# Side-chain changes in a nanobody against a Bradyrhizobium helix-turn-helix protein

The surface this nanobody covers is a patch of helix and neighbouring loops on a helix-turn-helix domain-containing protein from Bradyrhizobium. Acidic side chains lie there beside exposed valine and leucine, along with arginine, histidine and tryptophan.

Target sequence: MGRRFASLGLDEVERAELTSLASRRSTAQALALRARIILACAVGEQSKVVATRLGIDPDTVGKWRRRFAEHRLGGLWEPRSGTPRCETGTRPS

Starting nanobody: QVQLQESGGGLVQPGGSLRLSCAASGTIVRDRAMGWYRQAPGKERELVASIYSGGALLYAESVEGRFTISRDNVKNTLYLQMNSLKPEDTAMYYCRDHRTRSWGQGTQVTVSS

Modelled complex:
């Protein structure tokens, strides 16, 4: 077996919730993208295939896959580390 | 070890309100991804509402506008305010910690005339 994406092992609750996040118009774009990444990884797609299909960096796919493996649904955001180092000006609305 | 204890369920008439509480121990609820789920007899457990570490919320379509999820960081408690209750809201309600996938014992909500 090559890549072992089966380690994500979504339960029924997680799969339903990720599907809702990915599909709803009210979901923030970044969150919806992360939900799509996890759903794709959970069915066994390799990170580079997922990245190509979603039009994003494979490192981004790997990041969110690892955060989900560690934190589950709690891993869909980066933890704040105090003061933002790289952010400028614009707040999402 | 995360432990979750739900309370606040009961029997209520259609149109009524209840507030469910989920007291957490072994973790801090501040900024923690958590949710409320429910299971009616013969059905699978389904999402009611989740709150995420970034403050984003997700509600089941059937409860949107009627239910509100919130946290009380001082009491270390997750809440579900349920307004305009309907018979189809009758279920066992469970609190869940999304990181550990831990569940509480559940609290019964029954909406009946």
């Amino acid at each position: 077996m090559g890549r072992r994406f089966a380690s994500l092992g979504l339960d029924e609750v997680e799969r339903a919730e990720l599907t809702s996040l990915a599909s709803r118009r009210s979901t923030a774009q970044a969150l919806a993208l992360r939900a799509r990444i996890i759903l794709a990884c959970a069915v066994g797609e390799q990170s580079k295939v997922v990245a190509t299909r979603l039009g994003i960096d494979p490192d981004t796919v790997g990041k969110w896959r690892r955060r989900f493996a560690e934190h589950r649904l709690g891993g869909l955001w980066e933890p704040r580390s105090g003061t933002p180092r790289c952010e400028t000006g614009t707040r999402p609305s | 070890q995360v432990q979750l204890q739900e309370s606040g369920g009961g029997l209520v008439q259609p149109g009524g309100s209840l507030r469910l509480s989920c007291a957490a121990s072994g973790t801090i609820v501040r900024d923690r991804a958590m949710g409320w789920y429910r299971q009616a007899p013969g059905k699978e457990r389904e999402l009611v509402a989740s709150i995420y570490s970034g403050g984003a919320l997700l509600y089941a379509e059937s409860v949107e506008g009627r239910f509100t999820i919130s946290r009380d960081n001082v009491k270390n408690t997750l809440y579900l305010q349920m307004n305009s209750l309907k018979p189809e809201d009758t279920a066992m309600y469970y609190c869940r910690d999304h990181r550990t996938r831990s569940w509480g014992q559940g609290t019964q909500v029954t909406v009946s005339s």

Residues are numbered sequentially along each chain, not by an antibody scheme. All structures and binding effects described here come from a predictive model, not from experiments.

At the start, the binder's CDR2 lies against target Glu17, Ser20, Leu21, Arg24 and Trp77. Its CDR3 meets the target stretches from Gly9 to Glu14 and from His71 to Leu73, and its framework touches target Val13, Glu17 and Arg24. Each round makes one change to the template, meaning the best design so far, and is judged against it.

Round 1. Changing serine 50 to tyrosine in CDR2 is expected to reduce affinity greatly. The serine donates a hydrogen bond to target Glu17, whereas the variant cannot be placed on the target with any confidence. Tyrosine also has a hydroxyl, but carries it at the end of a large ring that probably does not fit here.

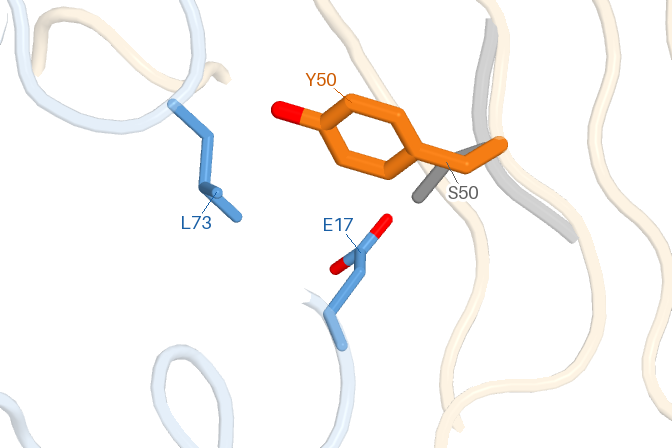
Serine 50 (gray) to tyrosine (orange), with the variant laid onto the template's pose and target Glu17 and Leu73 in blue. These views use one predicted model apiece and draw its polar contacts as dashes; the text goes by what most predictions agree on, which may be fewer bonds.

Round 2. With arginine 96 changed to asparagine in CDR3, the nanobody is much less likely to bind, by the model. The arginine forms a salt bridge with target Asp11 and rests against Val13. No reliable pose emerges for the variant, plausibly because a short, neutral amide supplies neither the charge nor the reach.

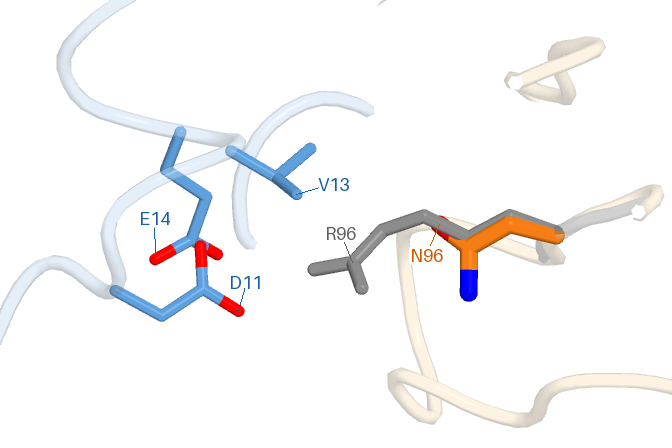
Arginine 96 to asparagine, overlaid on the template's pose beside target Asp11, Val13 and Glu14.

Round 3. Further along CDR3, arginine 101 to histidine gives a design predicted to bind far worse. The arginine pairs with target Asp11 and Glu14 and hydrogen-bonds to the backbone of Gly9, despite lying near the target's positive Arg72. Histidine is shorter and mostly uncharged, which may be why the model finds no convincing complex.

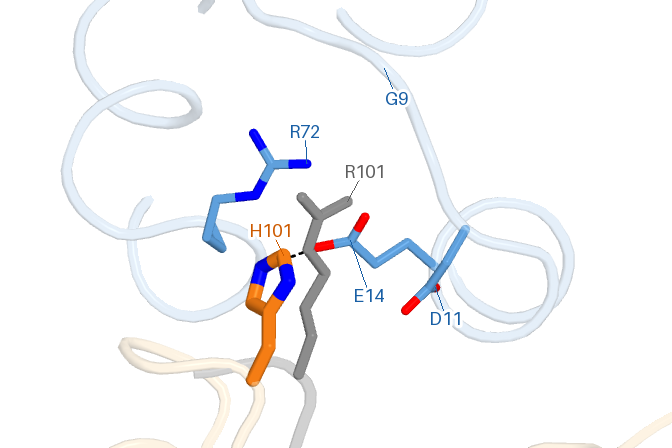
Arginine 101 to histidine, with target Gly9, Asp11, Glu14 and Arg72.

Round 4. Changing arginine 99 to asparagine, also in CDR3, is expected to enhance affinity. The arginine lies against target His71 and hydrogen-bonds to it, while the asparagine only grazes His71, Arg72 and Gly74. Binder Arg101 also loses its hydrogen bond to target Gly9. These contacts do not explain the gain, though less positive charge near target Arg72 may help. This variant becomes the template.

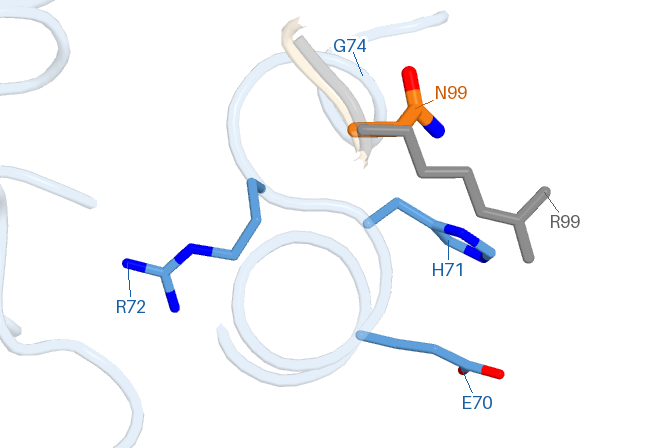
Arginine 99 to asparagine, with target Glu70, His71, Arg72 and Gly74.

Round 5. Arginine 96 to threonine is expected to make a much weaker binder. As with asparagine here, the salt bridge to target Asp11 and the contact with Val13 give way to a complex too uncertain to interpret. Both replacements are short and neutral, suggesting that the position needs arginine's charge, its length or both.

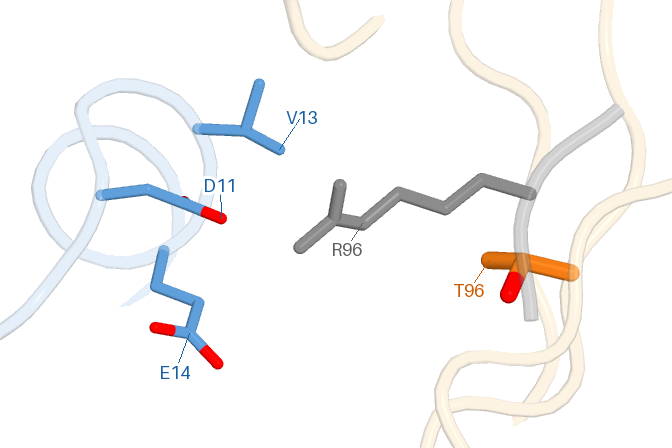
Arginine 96 to threonine, near target Asp11, Val13 and Glu14.

Round 6. The design that takes serine 53 to tryptophan in CDR2 is predicted to bind worse. Serine hardly reaches target Gly74 and Trp77, whereas the new ring spreads across Trp77, Glu78, Pro79 and Arg80. Binder Tyr52 and Arg101 gain contacts too. The added contact does not account for the result, so perhaps the bulk is awkward for this loop to accommodate.

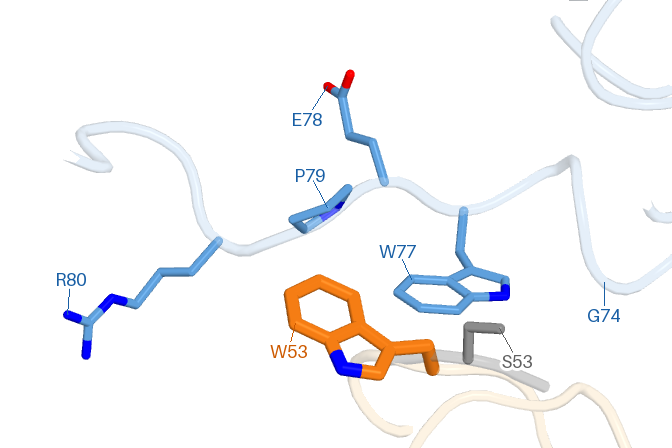
Serine 53 to tryptophan, with target Gly74, Trp77, Glu78, Pro79 and Arg80.

Round 7. In CDR1, alanine 33 to leucine is expected to reduce affinity sharply. Alanine just brushes target Leu73 and Gly74, while leucine presses on Gly74. CDR2 gains contact with target Trp77, and binder Leu47 with target Glu17, but binder Tyr52 leaves target Leu21 and binder Leu58 leaves target Ser20. The larger side chain seems to act as a wedge that disturbs its neighbours' fit.

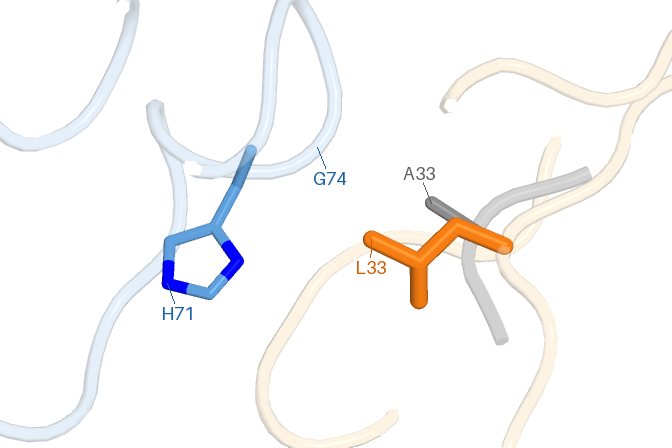
Alanine 33 to leucine, with the old binder laid onto the new pose near target His71 and Gly74.

Round 8. Changing tyrosine 52 to arginine in CDR2 makes binding much less likely, by the model. The tyrosine hydrogen-bonds to target Glu17 and leans on Leu21, and the variant has no trustworthy pose. A positive charge might look attractive near a glutamate, but it is probably a poor partner for the nonpolar leucine.

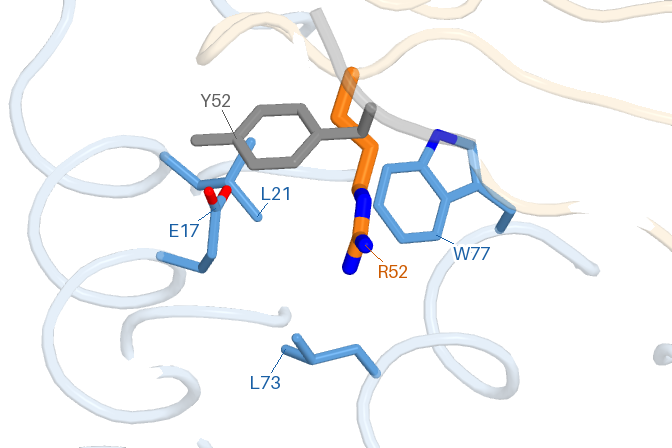
Tyrosine 52 to arginine, with target Glu17, Leu21, Leu73 and Trp77.

Round 9. Histidine 98 to phenylalanine in CDR3 is expected to give a weaker binder. Phenylalanine keeps the histidine's contact with target Leu73 and also meets Glu17. Binder Leu47 reaches that glutamate too, and binder Glu64 gains a salt bridge with target Arg24. One possible cost is the nonpolar ring, which covers a charged group without offering it a hydrogen bond.

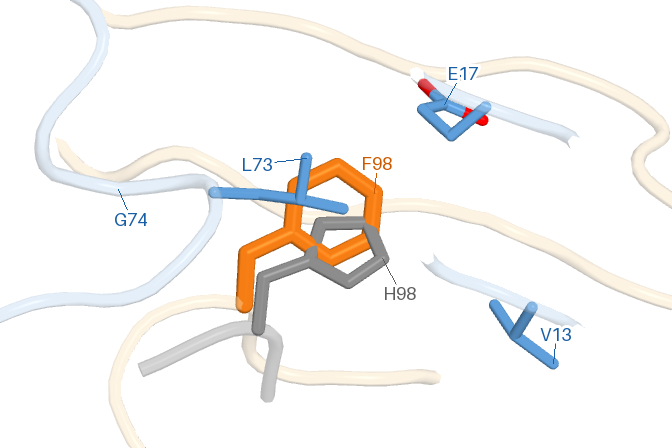
Histidine 98 to phenylalanine, among target Val13, Glu17, Leu73 and Gly74.

Round 10. With tyrosine 52 changed to valine, the nanobody is predicted to bind worse. It adopts a different pose, in which the valine touches target Ala16 and Glu17 and lacks both the tyrosine's hydrogen bond and its contact with target Leu21. Valine may be too short to reach that leucine from the original position.

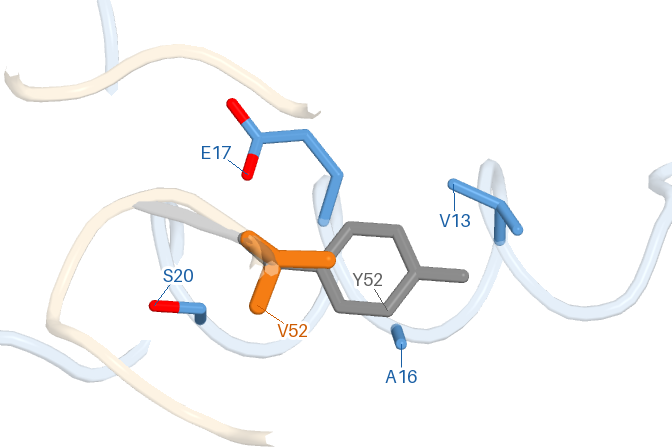
Tyrosine 52 to valine, with the old binder laid onto the new pose beside target Val13, Ala16, Glu17 and Ser20.

Round 11. Histidine 98 to asparagine is expected to give a stronger binder. The residue still sits against target Leu73, and their backbones now share a hydrogen bond. Binder Ala33 settles onto the same leucine, binder Leu47 meets target Glu17, and binder Arg101 regains its bond to target Gly9. Since the new bond at position 98 uses the main chain, the smaller polar side chain probably helps by letting the loop nestle in as neither ring does. The template now carries Asn98 and Asn99.

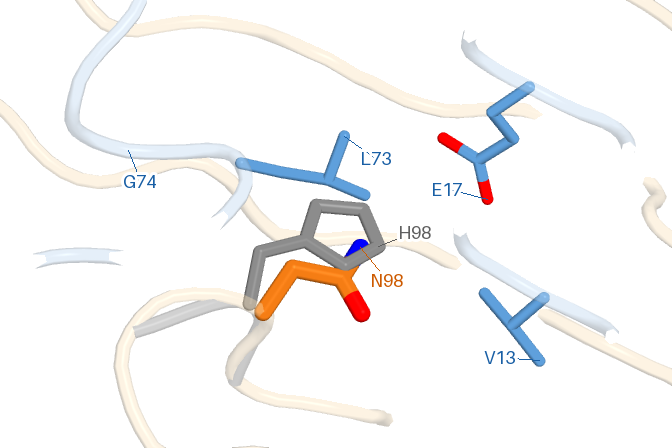
Histidine 98 to asparagine, among target Val13, Glu17, Leu73 and Gly74.

Round 12. Changing leucine 58 to asparagine in CDR2 is expected to reduce affinity. Leucine spans target Glu17, Ser20, Leu21 and Arg24. Asparagine offers only a hydrogen bond to that arginine, which loses its bond to the backbone of binder Tyr59. A polar link at the surface apparently cannot replace broad packing along the helix.

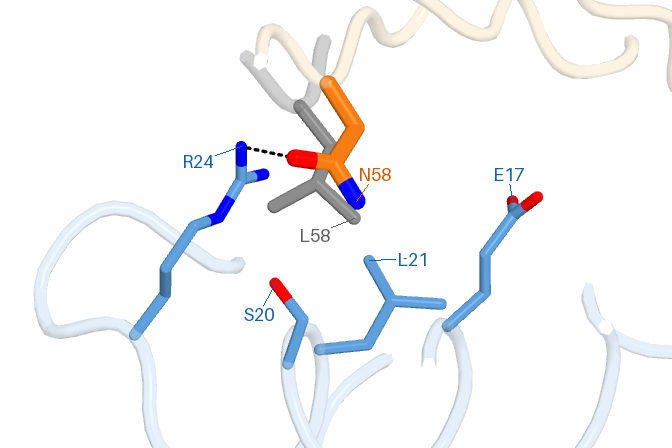
Leucine 58 to asparagine, with target Glu17, Ser20, Leu21 and Arg24.

Round 13. Next door, tyrosine 59 to tryptophan leaves predicted affinity about the same. Tyrosine hydrogen-bonds to target Arg24 through its backbone, while tryptophan makes only glancing contact with it. Neither that bond nor the type of ring seems decisive, and the template keeps its tyrosine.

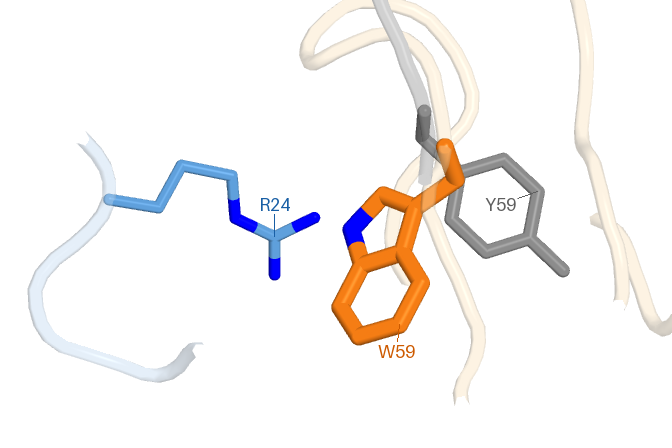
Tyrosine 59 to tryptophan, beside target Arg24.

Round 14. The variant that takes glycine 54 to leucine in CDR2 is predicted to bind far worse. Glycine lightly touches target Trp77. With leucine the pose shifts, and the new side chain merely skims target Gly74. Glycine allows backbone angles that other residues resist, so the loop may depend on that freedom or simply lack room.

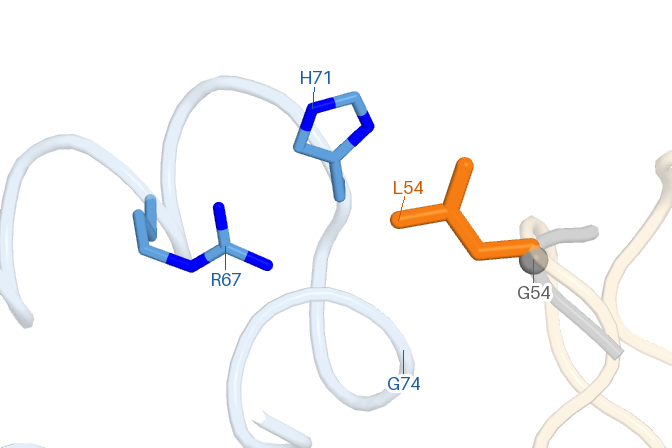
Glycine 54 to leucine, with the old binder laid onto the new pose near target Arg67, His71 and Gly74.

Round 15. Tyrosine 52 to methionine is predicted to bind about as well as the template, which stays as it is. Methionine keeps the contact with target Leu21 but gives up the hydrogen bond to Glu17, and binder Leu47 also draws away from that glutamate. Nonpolar reach thus appears to matter more here than the hydroxyl.

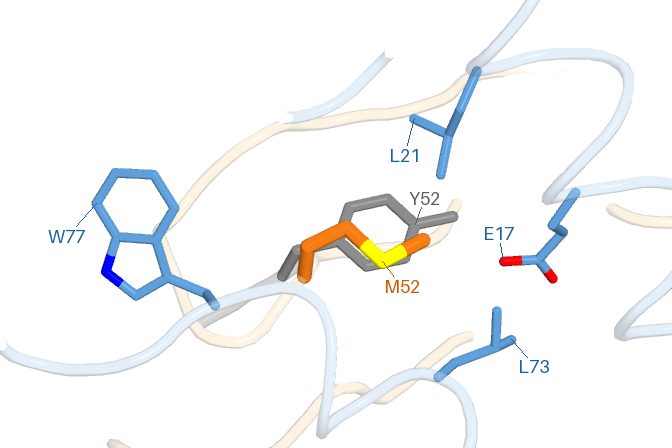
Tyrosine 52 to methionine, with target Glu17, Leu21, Leu73 and Trp77.

Round 16. Changing serine 50 to arginine is expected to produce a far weaker binder. The serine's hydrogen bond to target Glu17 becomes a salt bridge with added packing, but binder Leu47 and Leu58 lose touch with that glutamate. Binder Ala33 also leaves target Leu73, and binder Arg30 comes near the like charge of target Arg80. As with tyrosine here, size is the likely problem, outweighing a well-matched charge.

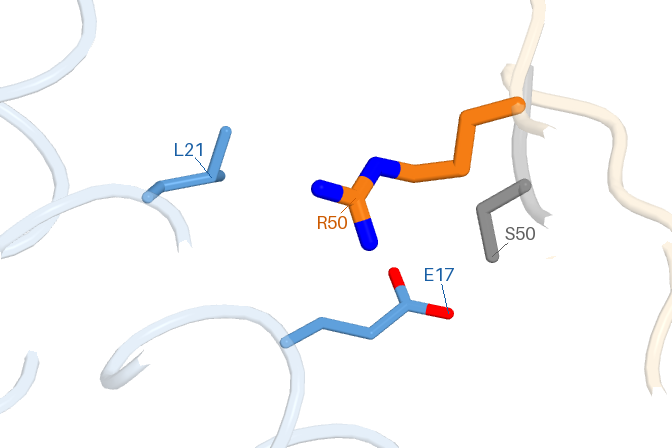
Serine 50 to arginine, with target Glu17 and Leu21.

Round 17. With tyrosine 52 changed to isoleucine, expected affinity is essentially unchanged, and the template is kept. Isoleucine lacks the hydrogen bond to target Glu17 but lies against Leu21 and Leu76. Binder Ser53 gains contact with target Gly74, while binder Leu47 loses it with target Glu17. Like methionine, isoleucine reaches target Leu21, which may be what separates both from valine.

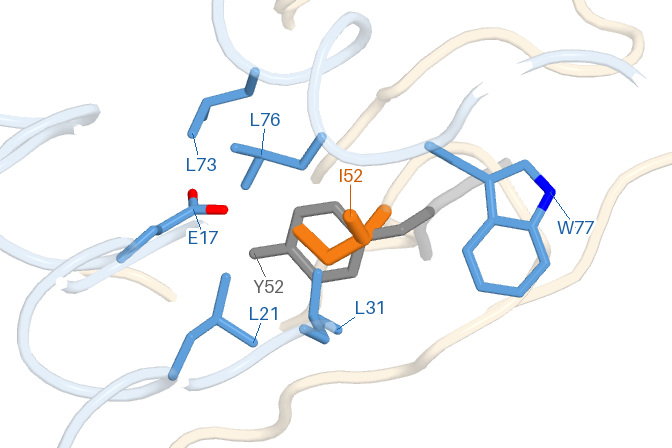
Tyrosine 52 to isoleucine, with target Glu17, Leu21, Leu31, Leu73, Leu76 and Trp77.

Round 18. Serine 53 to glycine gives a design predicted to bind better. Serine has faint contact with target Gly74 and Trp77, and glycine only with Trp77, but binder Asp31 in CDR1 now rests against that tryptophan. Removing the side chain may let the loops fit more comfortably, consistent with the predicted cost of a bulky ring here. The change is kept.

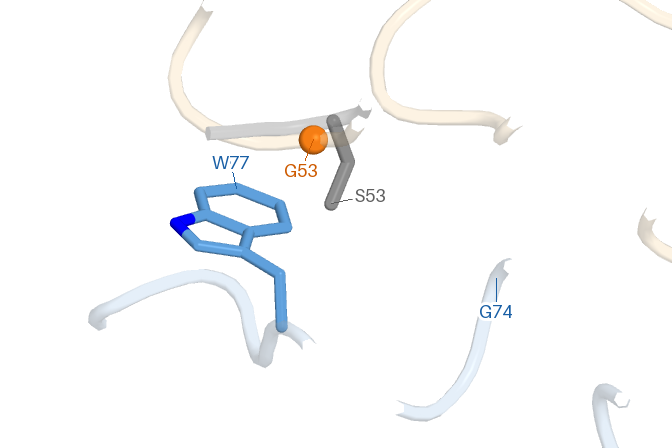
Serine 53 to glycine, with target Gly74 and Trp77.

The best design combines arginine 99 to asparagine, histidine 98 to asparagine and serine 53 to glycine. It is predicted to bind far better than the starting nanobody, and its interface is modelled with confidence.

Final nanobody: QVQLQESGGGLVQPGGSLRLSCAASGTIVRDRAMGWYRQAPGKERELVASIYGGGALLYAESVEGRFTISRDNVKNTLYLQMNSLKPEDTAMYYCRDNNTRSWGQGTQVTVSS

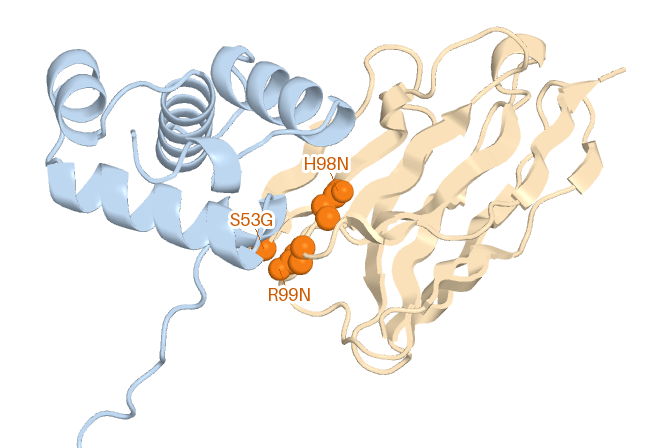
The whole final complex, with the target pale blue, the binder pale orange and the side chains that differ from the start as orange spheres.

The predictions favor a binder that meets the target's acidic Asp11 and Glu14 with long, positive side chains, namely Arg96 and Arg101. Target Glu17 is served by hydrogen bonds from binder Tyr37 and a small Ser50, with Leu47 alongside. Binder Tyr37 and Trp103 cover target Val13, although no round tests these framework positions.

Around target Leu21, the model prefers nonpolar packing from the binder: leucine at 58, and at 52 an uncharged side chain with enough reach, such as tyrosine, methionine or isoleucine. Facing the target stretch from His71 to Trp77, it favors compact binder residues, with alanine at 33, glycine at 53 and 54, and asparagine at 98 and 99.

The predictions argue against short, neutral replacements at binder positions 96 and 101, arginine or valine at 52, and a polar amide at 58. They also disfavor extra bulk at 33, 50, 53, 54 and 98, even where the larger side chain brings new packing or a salt bridge.